Side-chain substitutions in a nanobody designed against an XRE family regulator

The target was an XRE family transcriptional regulator from the Parcubacteria group, or possibly one domain of it.

Target sequence: MGRMIILHRTILQYLIECTQGVKYEFMTDISAKFGKKVKEIRLKKQMSQADLAKVLGVHSTYISGIERGVRNMALKNIERLAKALAVPIEDLIK

Starting nanobody, numbered sequentially along the chain: DVQLVESGGGVVQPGGSLRLSCVASGYTSSIASMGWYRQAPGKEREKVAHIYALGTAIYADSAKGRFTISRDESKNTVYLQMNSLRPEDTAAYYCRADTTSRPDGYWGQGTLVTVSS

In silico complex, binder last:
Amino acid sequence: MGRMIILHRTILQYLIECTQGVKYEFMTDISAKFGKKVKEIRLKKQMSQADLAKVLGVHSTYISGIERGVRNMALKNIERLAKALAVPIEDLIK
Amino acid sequence: DVQLVESGGGVVQPGGSLRLSCVASGYTSSIASMGWYRQAPGKEREKVAHIYALGTAIYADSAKGRFTISRDESKNTVYLQMNSLRPEDTAAYYCRADTTSRPDGYWGQGTLVTVSS
């Protein structure tokens, strides 16, 4: 009973991610890595999510979505992000 | 490397003013943003004010309306003008610089501000 519930929730979570299709699966791999890097750098720079949001002129939920890997950032905005975090753009992508 | 030297701390009565200065030297062309942080005895270090690379200044709620951060890039210096000082502002004040090459940033040695009657 409990093991079936755990598998059901895991399968349900996978199906939710798959409703976004191949694009969502692709986004979770690259977006998760990118979001983790953004969070690591932000914390080393002594910034809250709200601080970074204010510097970029966006809402803090945009930052949290990027960091969780559930939101993309347009390529043109990645340069602005690198400037706001005071790092080379390369540090965000590696 | 970047070296940071703070000055302007001291003892002042409540309601008084102080102006902190932080001069950066070394590889200063790498500095993207600068700011002021403080640590009171028994407390964790907290942001007071910071000027980021895009020109945005961020202030702690406790500093808004009383403190002003400014930066003179020609002198590689950041200032904190502190007005209407309160005993709760008593702390060691540290300058921080963020660079493109060191995500952990650089810290000064601190300057002590004491607000007492």
């Amino acid at each position: 009973m409990g093991r079936m519930i755990i598998l059901h929730r895991t399968i349900l979570q996978y199906l939710i991610e798959c409703t976004q299709g191949v694009k969502y699966e692709f986004m979770t791999d690259i977006s998760a890595k990118f979001g983790k890097k953004v969070k690591e750098i932000r914390l080393k720079k002594q910034m809250s999510q709200a601080d970074l949001a204010k510097v970029l002129g966006v809402h803090s939920t945009y930052i949290s979505g990027i960091e969780r890997g559930v939101r993309n950032m347009a390529l043109k905005n990645i340069e602005r992000l690198a400037k706001a975090l005071a790092v080379p753009i390369e540090d965000l992508i590696k | 490397d970047v070296q940071l030297v703070e000055s302007g701390g001291g003892v002042v009565q409540p309601g008084g003013s102080l102006r902190l200065s932080c001069v950066a030297s070394g590889y200063t062309s790498s500095i993207a943003s600068m700011g002021w942080y403080r640590q009171a005895p028994g407390k964790e270090r907290e942001k007071v004010a910071h000027i980021y690379a895009l020109g945005t200044a961020i202030y702690a709620d406790s500093a808004k309306g009383r403190f002003t951060i400014s930066r003179d890039e020609s002198k590689n210096t950041v200032y904190l003008q502190m007005n209407s000082l309160r005993p709760e502002d008593t702390a060691a004040y540290y300058c921080r610089a963020d660079t493109t090459s060191r995500p952990d940033g650089y810290w000064g040695q601190g300057t002590l501000v004491t607000v007492s009657s």

No experimental data were used, and all structures and effects on binding are computational predictions.

The first variant carried A53E in CDR2, where the alanine had no steady contact with the target. Predicted affinity was essentially unchanged, and the starting design remained the current lead. The glutamate only grazed target K83, probably too peripherally for their opposite charges to matter.

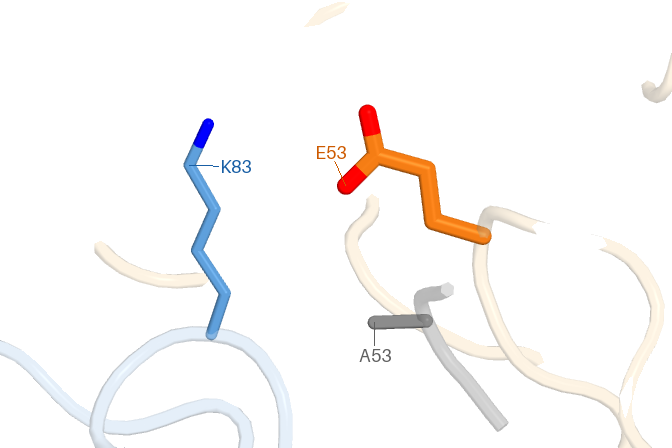
A53E beside target K83, with the old side chain in gray, the new one in orange and target residues in blue. Each close-up shows one of several predicted models, with close polar atoms joined by dashes; only those that persist from model to model count as bonds in the text.

I58N/P103N replaced a CDR2 isoleucine that lay against target D51 and K54 and a CDR3 proline that brushed target K45. The variant scored below the current lead and could not be placed reliably on the target. Lost nonpolar packing or a more flexible CDR3 could have been responsible, but the two effects were not separable.

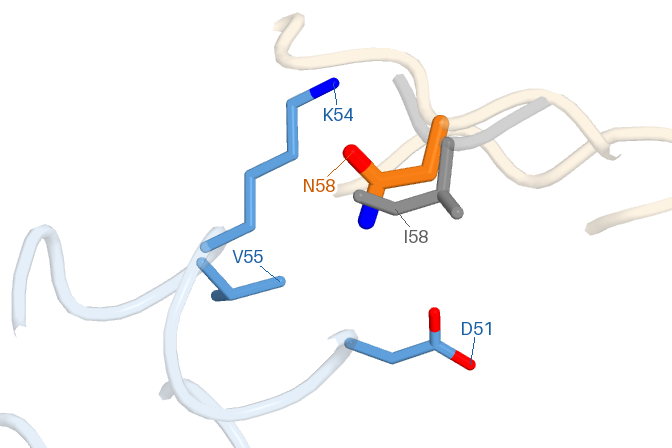
I58N, overlaid on the earlier design's pose, with target D51, K54 and V55.

A32E changed a CDR1 alanine that rested on target A86. Predicted affinity rose, and the variant became the current lead. The glutamate packed against target K83, while binder T100 gained contacts with both K83 and A86. Binder Y52 left target M47, and a hydrogen bond to target Q46 from binder K47 gave way to one from the backbone of binder R45. A longer, acidic side chain plausibly suited the lysine, although no salt bridge was modelled.

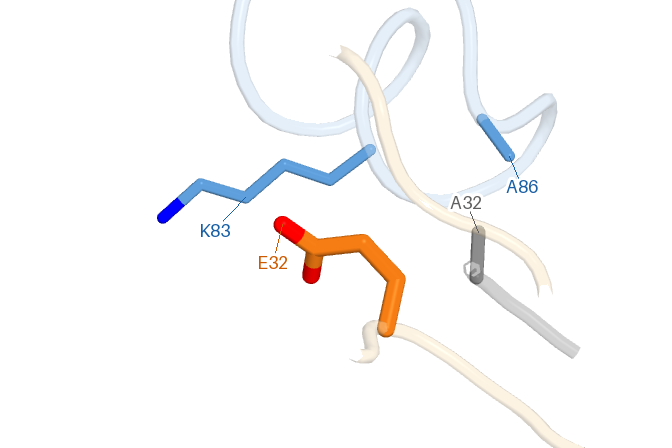
A32E with target K83 and A86.

In CDR2, T56Y altered a threonine that packed on target K54 and V55. This variant was predicted to bind worse. The tyrosine kept both contacts, but the backbone hydrogen bond from binder A57 to target K54 disappeared, as did backbone bonds to target Q46. Despite some new contacts elsewhere, the bulky ring seemed to have disturbed the fit of the two backbones.

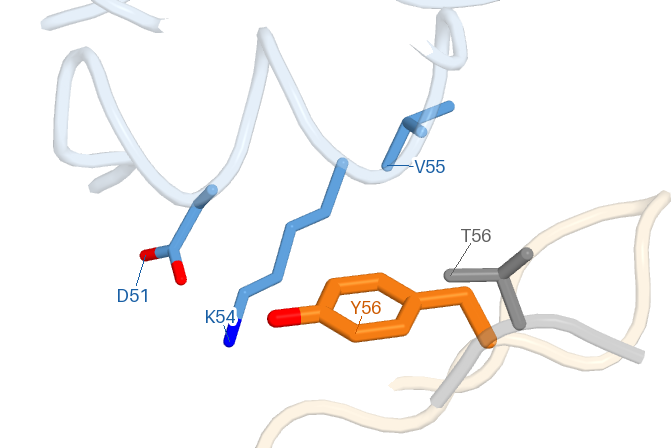
T56Y with target D51, K54 and V55.

Y52F removed the hydroxyl from a CDR2 tyrosine lying on target V55. The substitution was predicted to stabilize the complex greatly and was carried forward. The phenylalanine contacted target A84 as well as V55, and binder I58 shifted from target K54 and V55 toward M47. A wholly nonpolar ring probably settled into this hydrophobic patch without the cost of burying a polar group.

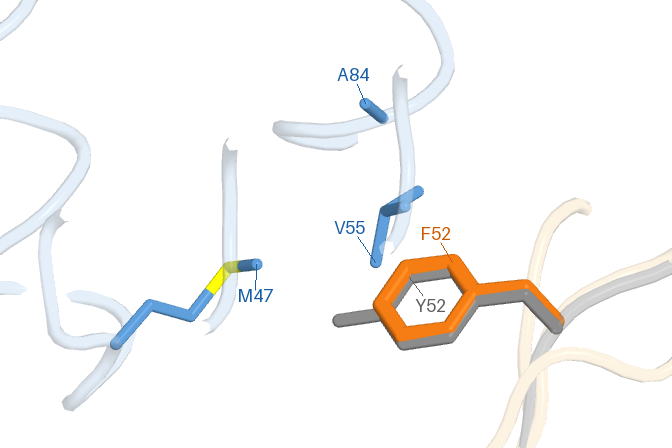
Y52F with target M47, V55 and A84.

T100S shortened a CDR3 threonine that sat against target K83, A86 and V87. Predicted affinity fell. The serine only skimmed target A86, V87 and P88, and binder P103 lost its packing on P88, suggesting that the threonine methyl group helped to seat the loop.

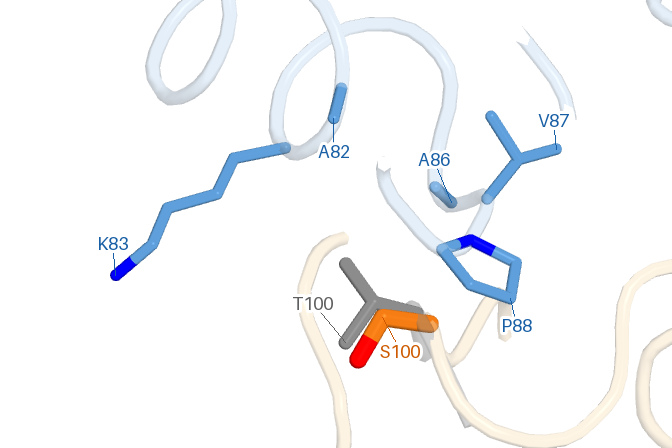
T100S with target K83, A86, V87 and P88.

The adjacent threonine, in only faint contact with target A86 and V87, was replaced in T99M. The variant scored level with the current lead and was not retained. Methionine made little more than a glancing contact with A86, so its added length apparently found no surface to cover.

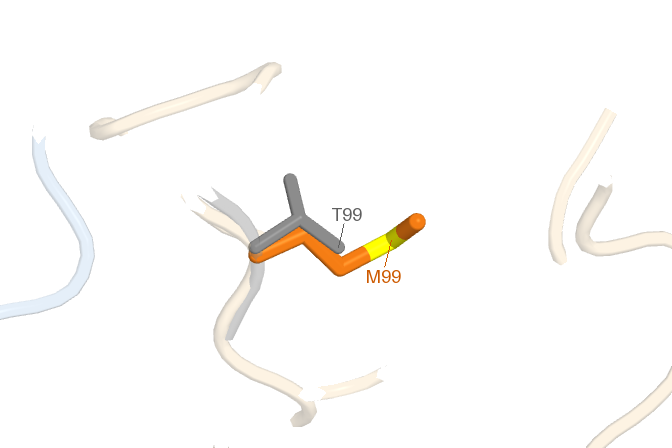
T99M, with no target residue close enough to be drawn.

T56L placed leucine where the CDR2 threonine met target K54 and V55. It scored far below the current lead, and no dependable pose emerged. Leucine is longer than threonine and branches farther from the backbone, a shape the site may not have accommodated.

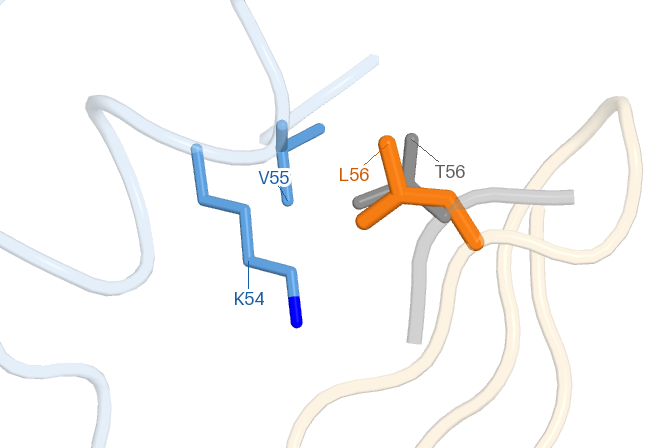
T56L with target K54 and V55.

T100L introduced the same side chain at the CDR3 contact with target K83, A86 and V87. This was predicted to destabilize the complex. The leucine held A86 and V87, but neither it nor binder E32 packed on K83, and binder P103 came away from target P88. Greater hydrophobicity evidently did not make up for a poorer fit.

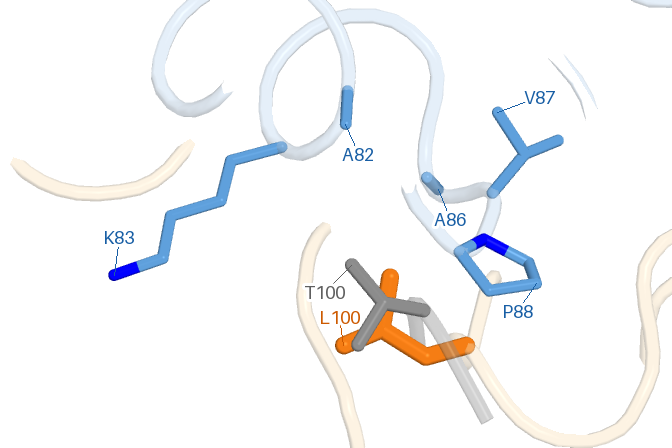
T100L with target K83, A86, V87 and P88.

With T100W, the threonine on that same three-residue patch became tryptophan. Predicted affinity fell sharply. The indole lost all three contacts and merely brushed target P88, while binder P103 lost target V87. The ring was probably too large to lie between CDR3 and the target.

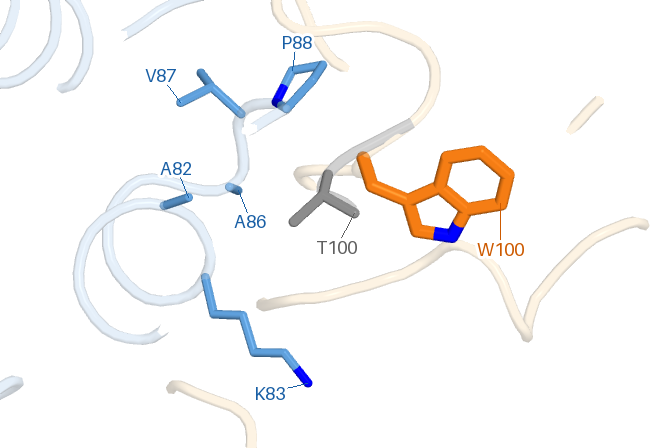
T100W with target K83, A86, V87 and P88.

I58E/D98A changed the isoleucine lying on target M47 and D51, together with a CDR3 aspartate that formed a salt bridge with target K45 and packed on A86. The variant was predicted to bind much worse, and its position on the target was uncertain. It put a negative charge near D51 and removed the partner of K45, either of which could have been costly.

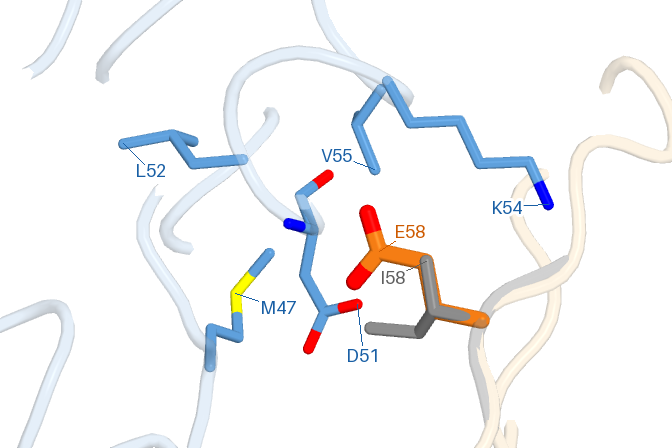
I58E, overlaid on the earlier design's pose, with target M47, D51, K54 and V55.

L54N/T56V altered two CDR2 residues, a leucine with no steady target contact and the threonine on target K54 and V55. The pair scored above the current lead and replaced it. Binder N54 formed a hydrogen bond to the backbone of target V55, and binder V56 kept the packing of the threonine. Valine has nearly the same shape without the hydroxyl, which may have suited V55 and the aliphatic stem of K54. Neither substitution was tested alone, so the gain could not be assigned to one.

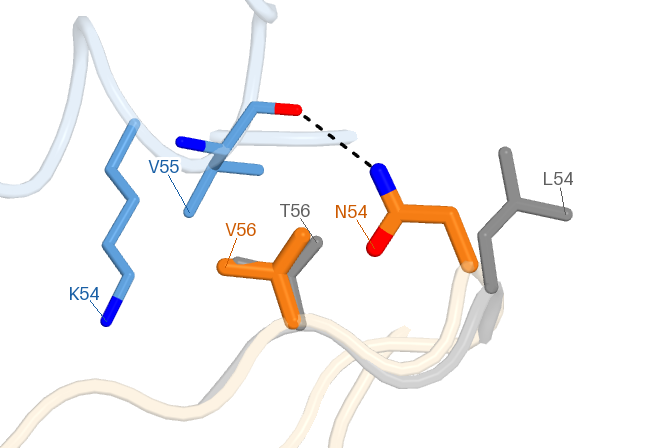
L54N/T56V with target K54 and V55.

T100V made the same exchange at the threonine touching target K83, A86 and V87. Predicted affinity held steady, and threonine was kept. The valine packed on K83, V87 and P88, although binder P103 lost P88. Compact, β-branched shape thus appeared to matter more here than the hydroxyl.

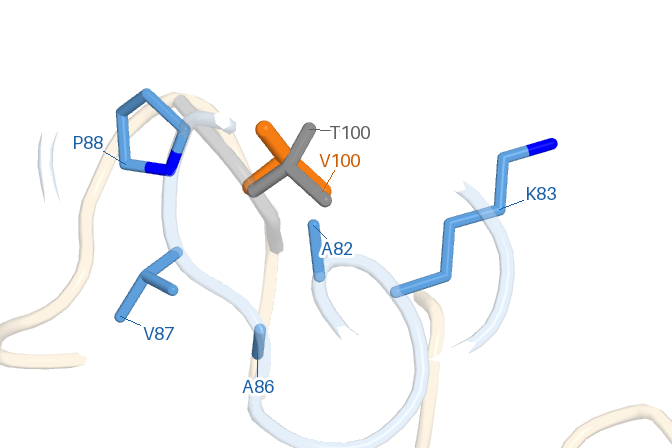
T100V with target K83, A86, V87 and P88.

T99S trimmed the threonine that grazed target A86 and V87. The variant was predicted to bind about as well as the current lead, which stayed in place. Serine kept only a marginal contact with A86, consistent with a position at the edge of the interface.

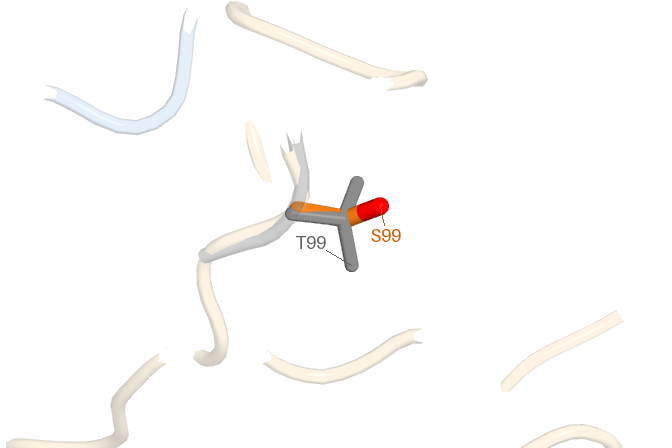
T99S, with no target residue close enough to be drawn.

V56D put a charge in place of the valine on target K54 and V55. It was predicted to destabilize the complex severely. The aspartate hardly touched either residue, and binder N54 lost its hydrogen bond to the V55 backbone. Despite the nearby lysine, this surface seemed to call for nonpolar packing, to which a strongly hydrated carboxylate is poorly suited.

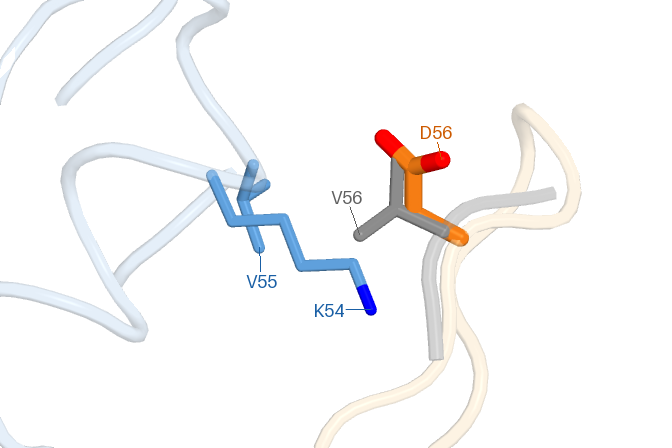
V56D with target K54 and V55.

V56D/T100L replaced both that valine and the threonine on target K83, A86 and V87. Predicted affinity dropped steeply. The aspartate again made scant contact, the binder N54 hydrogen bond was lost, and both binder L100 and E32 missed K83. These defects echoed those of the single substitutions, with no sign of compensation.

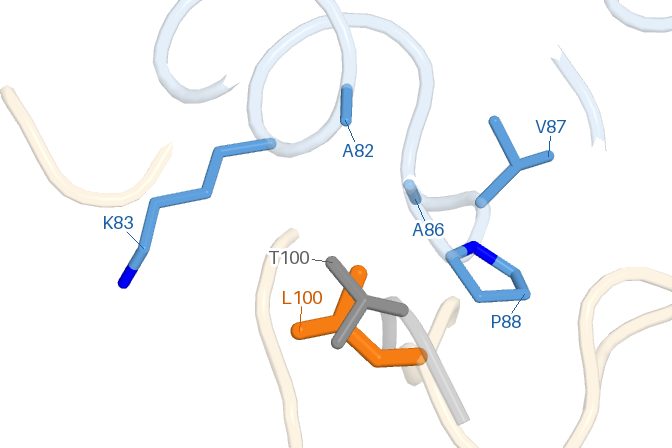
T100L, from V56D/T100L, with target K83, A86, V87 and P88.

V56I/P103L enlarged the valine on target K54 and V55 and replaced a proline that packed on target V87 and P88 and made a backbone hydrogen bond to target K45. The variant was predicted to bind worse. Isoleucine preserved the valine's contacts, whereas leucine kept only V87, and binder T100 lost target K83. The lost contacts pointed toward CDR3, but a cost from the isoleucine could not be excluded.

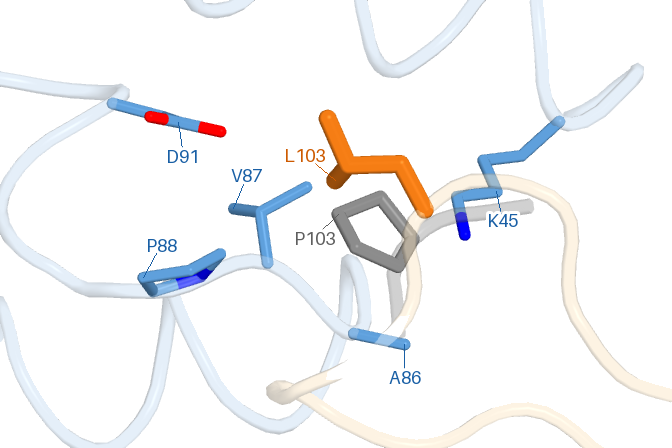
P103L, from V56I/P103L, with target K45, V87 and P88.

T99M was then tested in the current lead, where the threonine still only brushed target A86 and V87. It had no appreciable effect on predicted affinity and was not adopted. As before, the methionine did no more than graze A86.

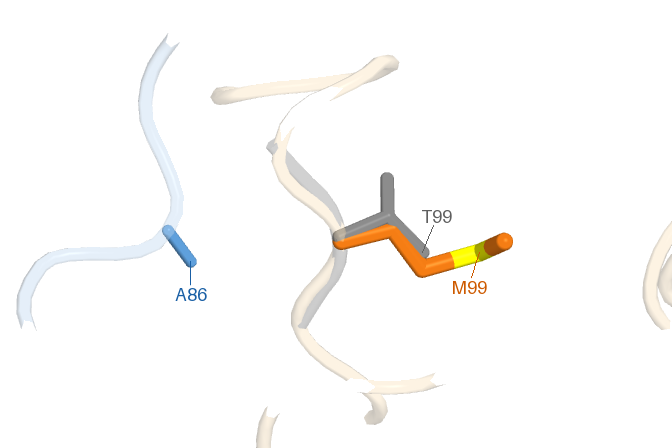
T99M with target A86.

V56I/D98P changed the valine on target K54 and V55 and the aspartate that paired with target K45 and lay on A86. The variant scored far below the current lead and yielded no reliable pose. Proline cannot form the salt bridge and may have distorted CDR3, although its effect was not isolated from that of the isoleucine.

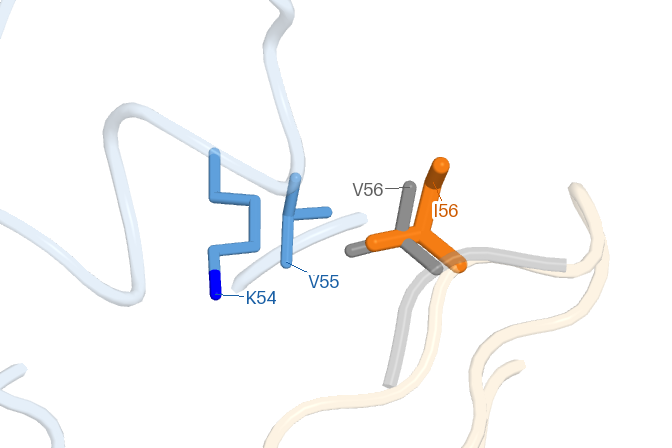
V56I, from V56I/D98P, with target K54 and V55.

The best design overall carried A32E/Y52F/L54N/T56V. It was predicted to bind far better than the starting nanobody, and its interface was modelled with confidence.

Final sequence: DVQLVESGGGVVQPGGSLRLSCVASGYTSSIESMGWYRQAPGKEREKVAHIFANGVAIYADSAKGRFTISRDESKNTVYLQMNSLRPEDTAAYYCRADTTSRPDGYWGQGTLVTVSS

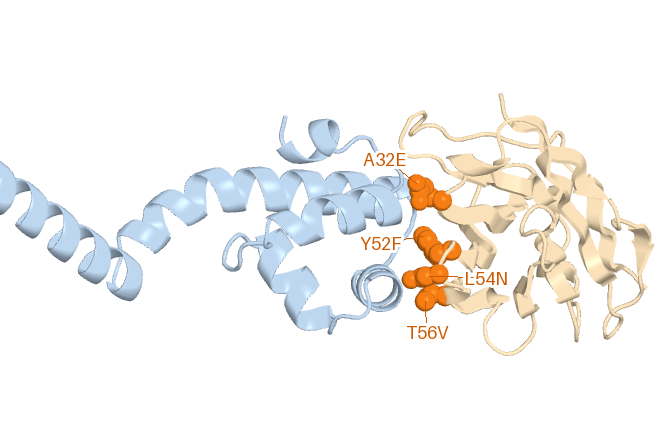
The final complex, with the target in pale blue, the binder in pale orange and the side chains that differ from the start as orange spheres.

Taken together, the predictions favored close-fitting, mostly nonpolar contacts supported by a few polar ones. In CDR2, they favored phenylalanine at position 52 against target V55 and A84, and a small β-branched residue at 56 against target K54 and V55, with valine there accompanied by a hydrogen-bonding asparagine at 54. Tyrosine, leucine and aspartate at 56 were disfavored. Around target K83, A86 and V87, the preference was for glutamate at binder position 32 and threonine or valine at 100, where smaller and larger residues both lowered predicted affinity.

Binder I58 on target M47 and D51, D98 paired with target K45, and P103 on target V87 and P88 also appeared worth preserving, although each was changed only in double substitutions. Framework residues Y37, R45 and K47, which were never varied, supplied hydrogen bonds to the target loop region around K45 and Q46. Binder positions 53 and 99 lay at the margin, and the substitutions tried there offered no predicted gain.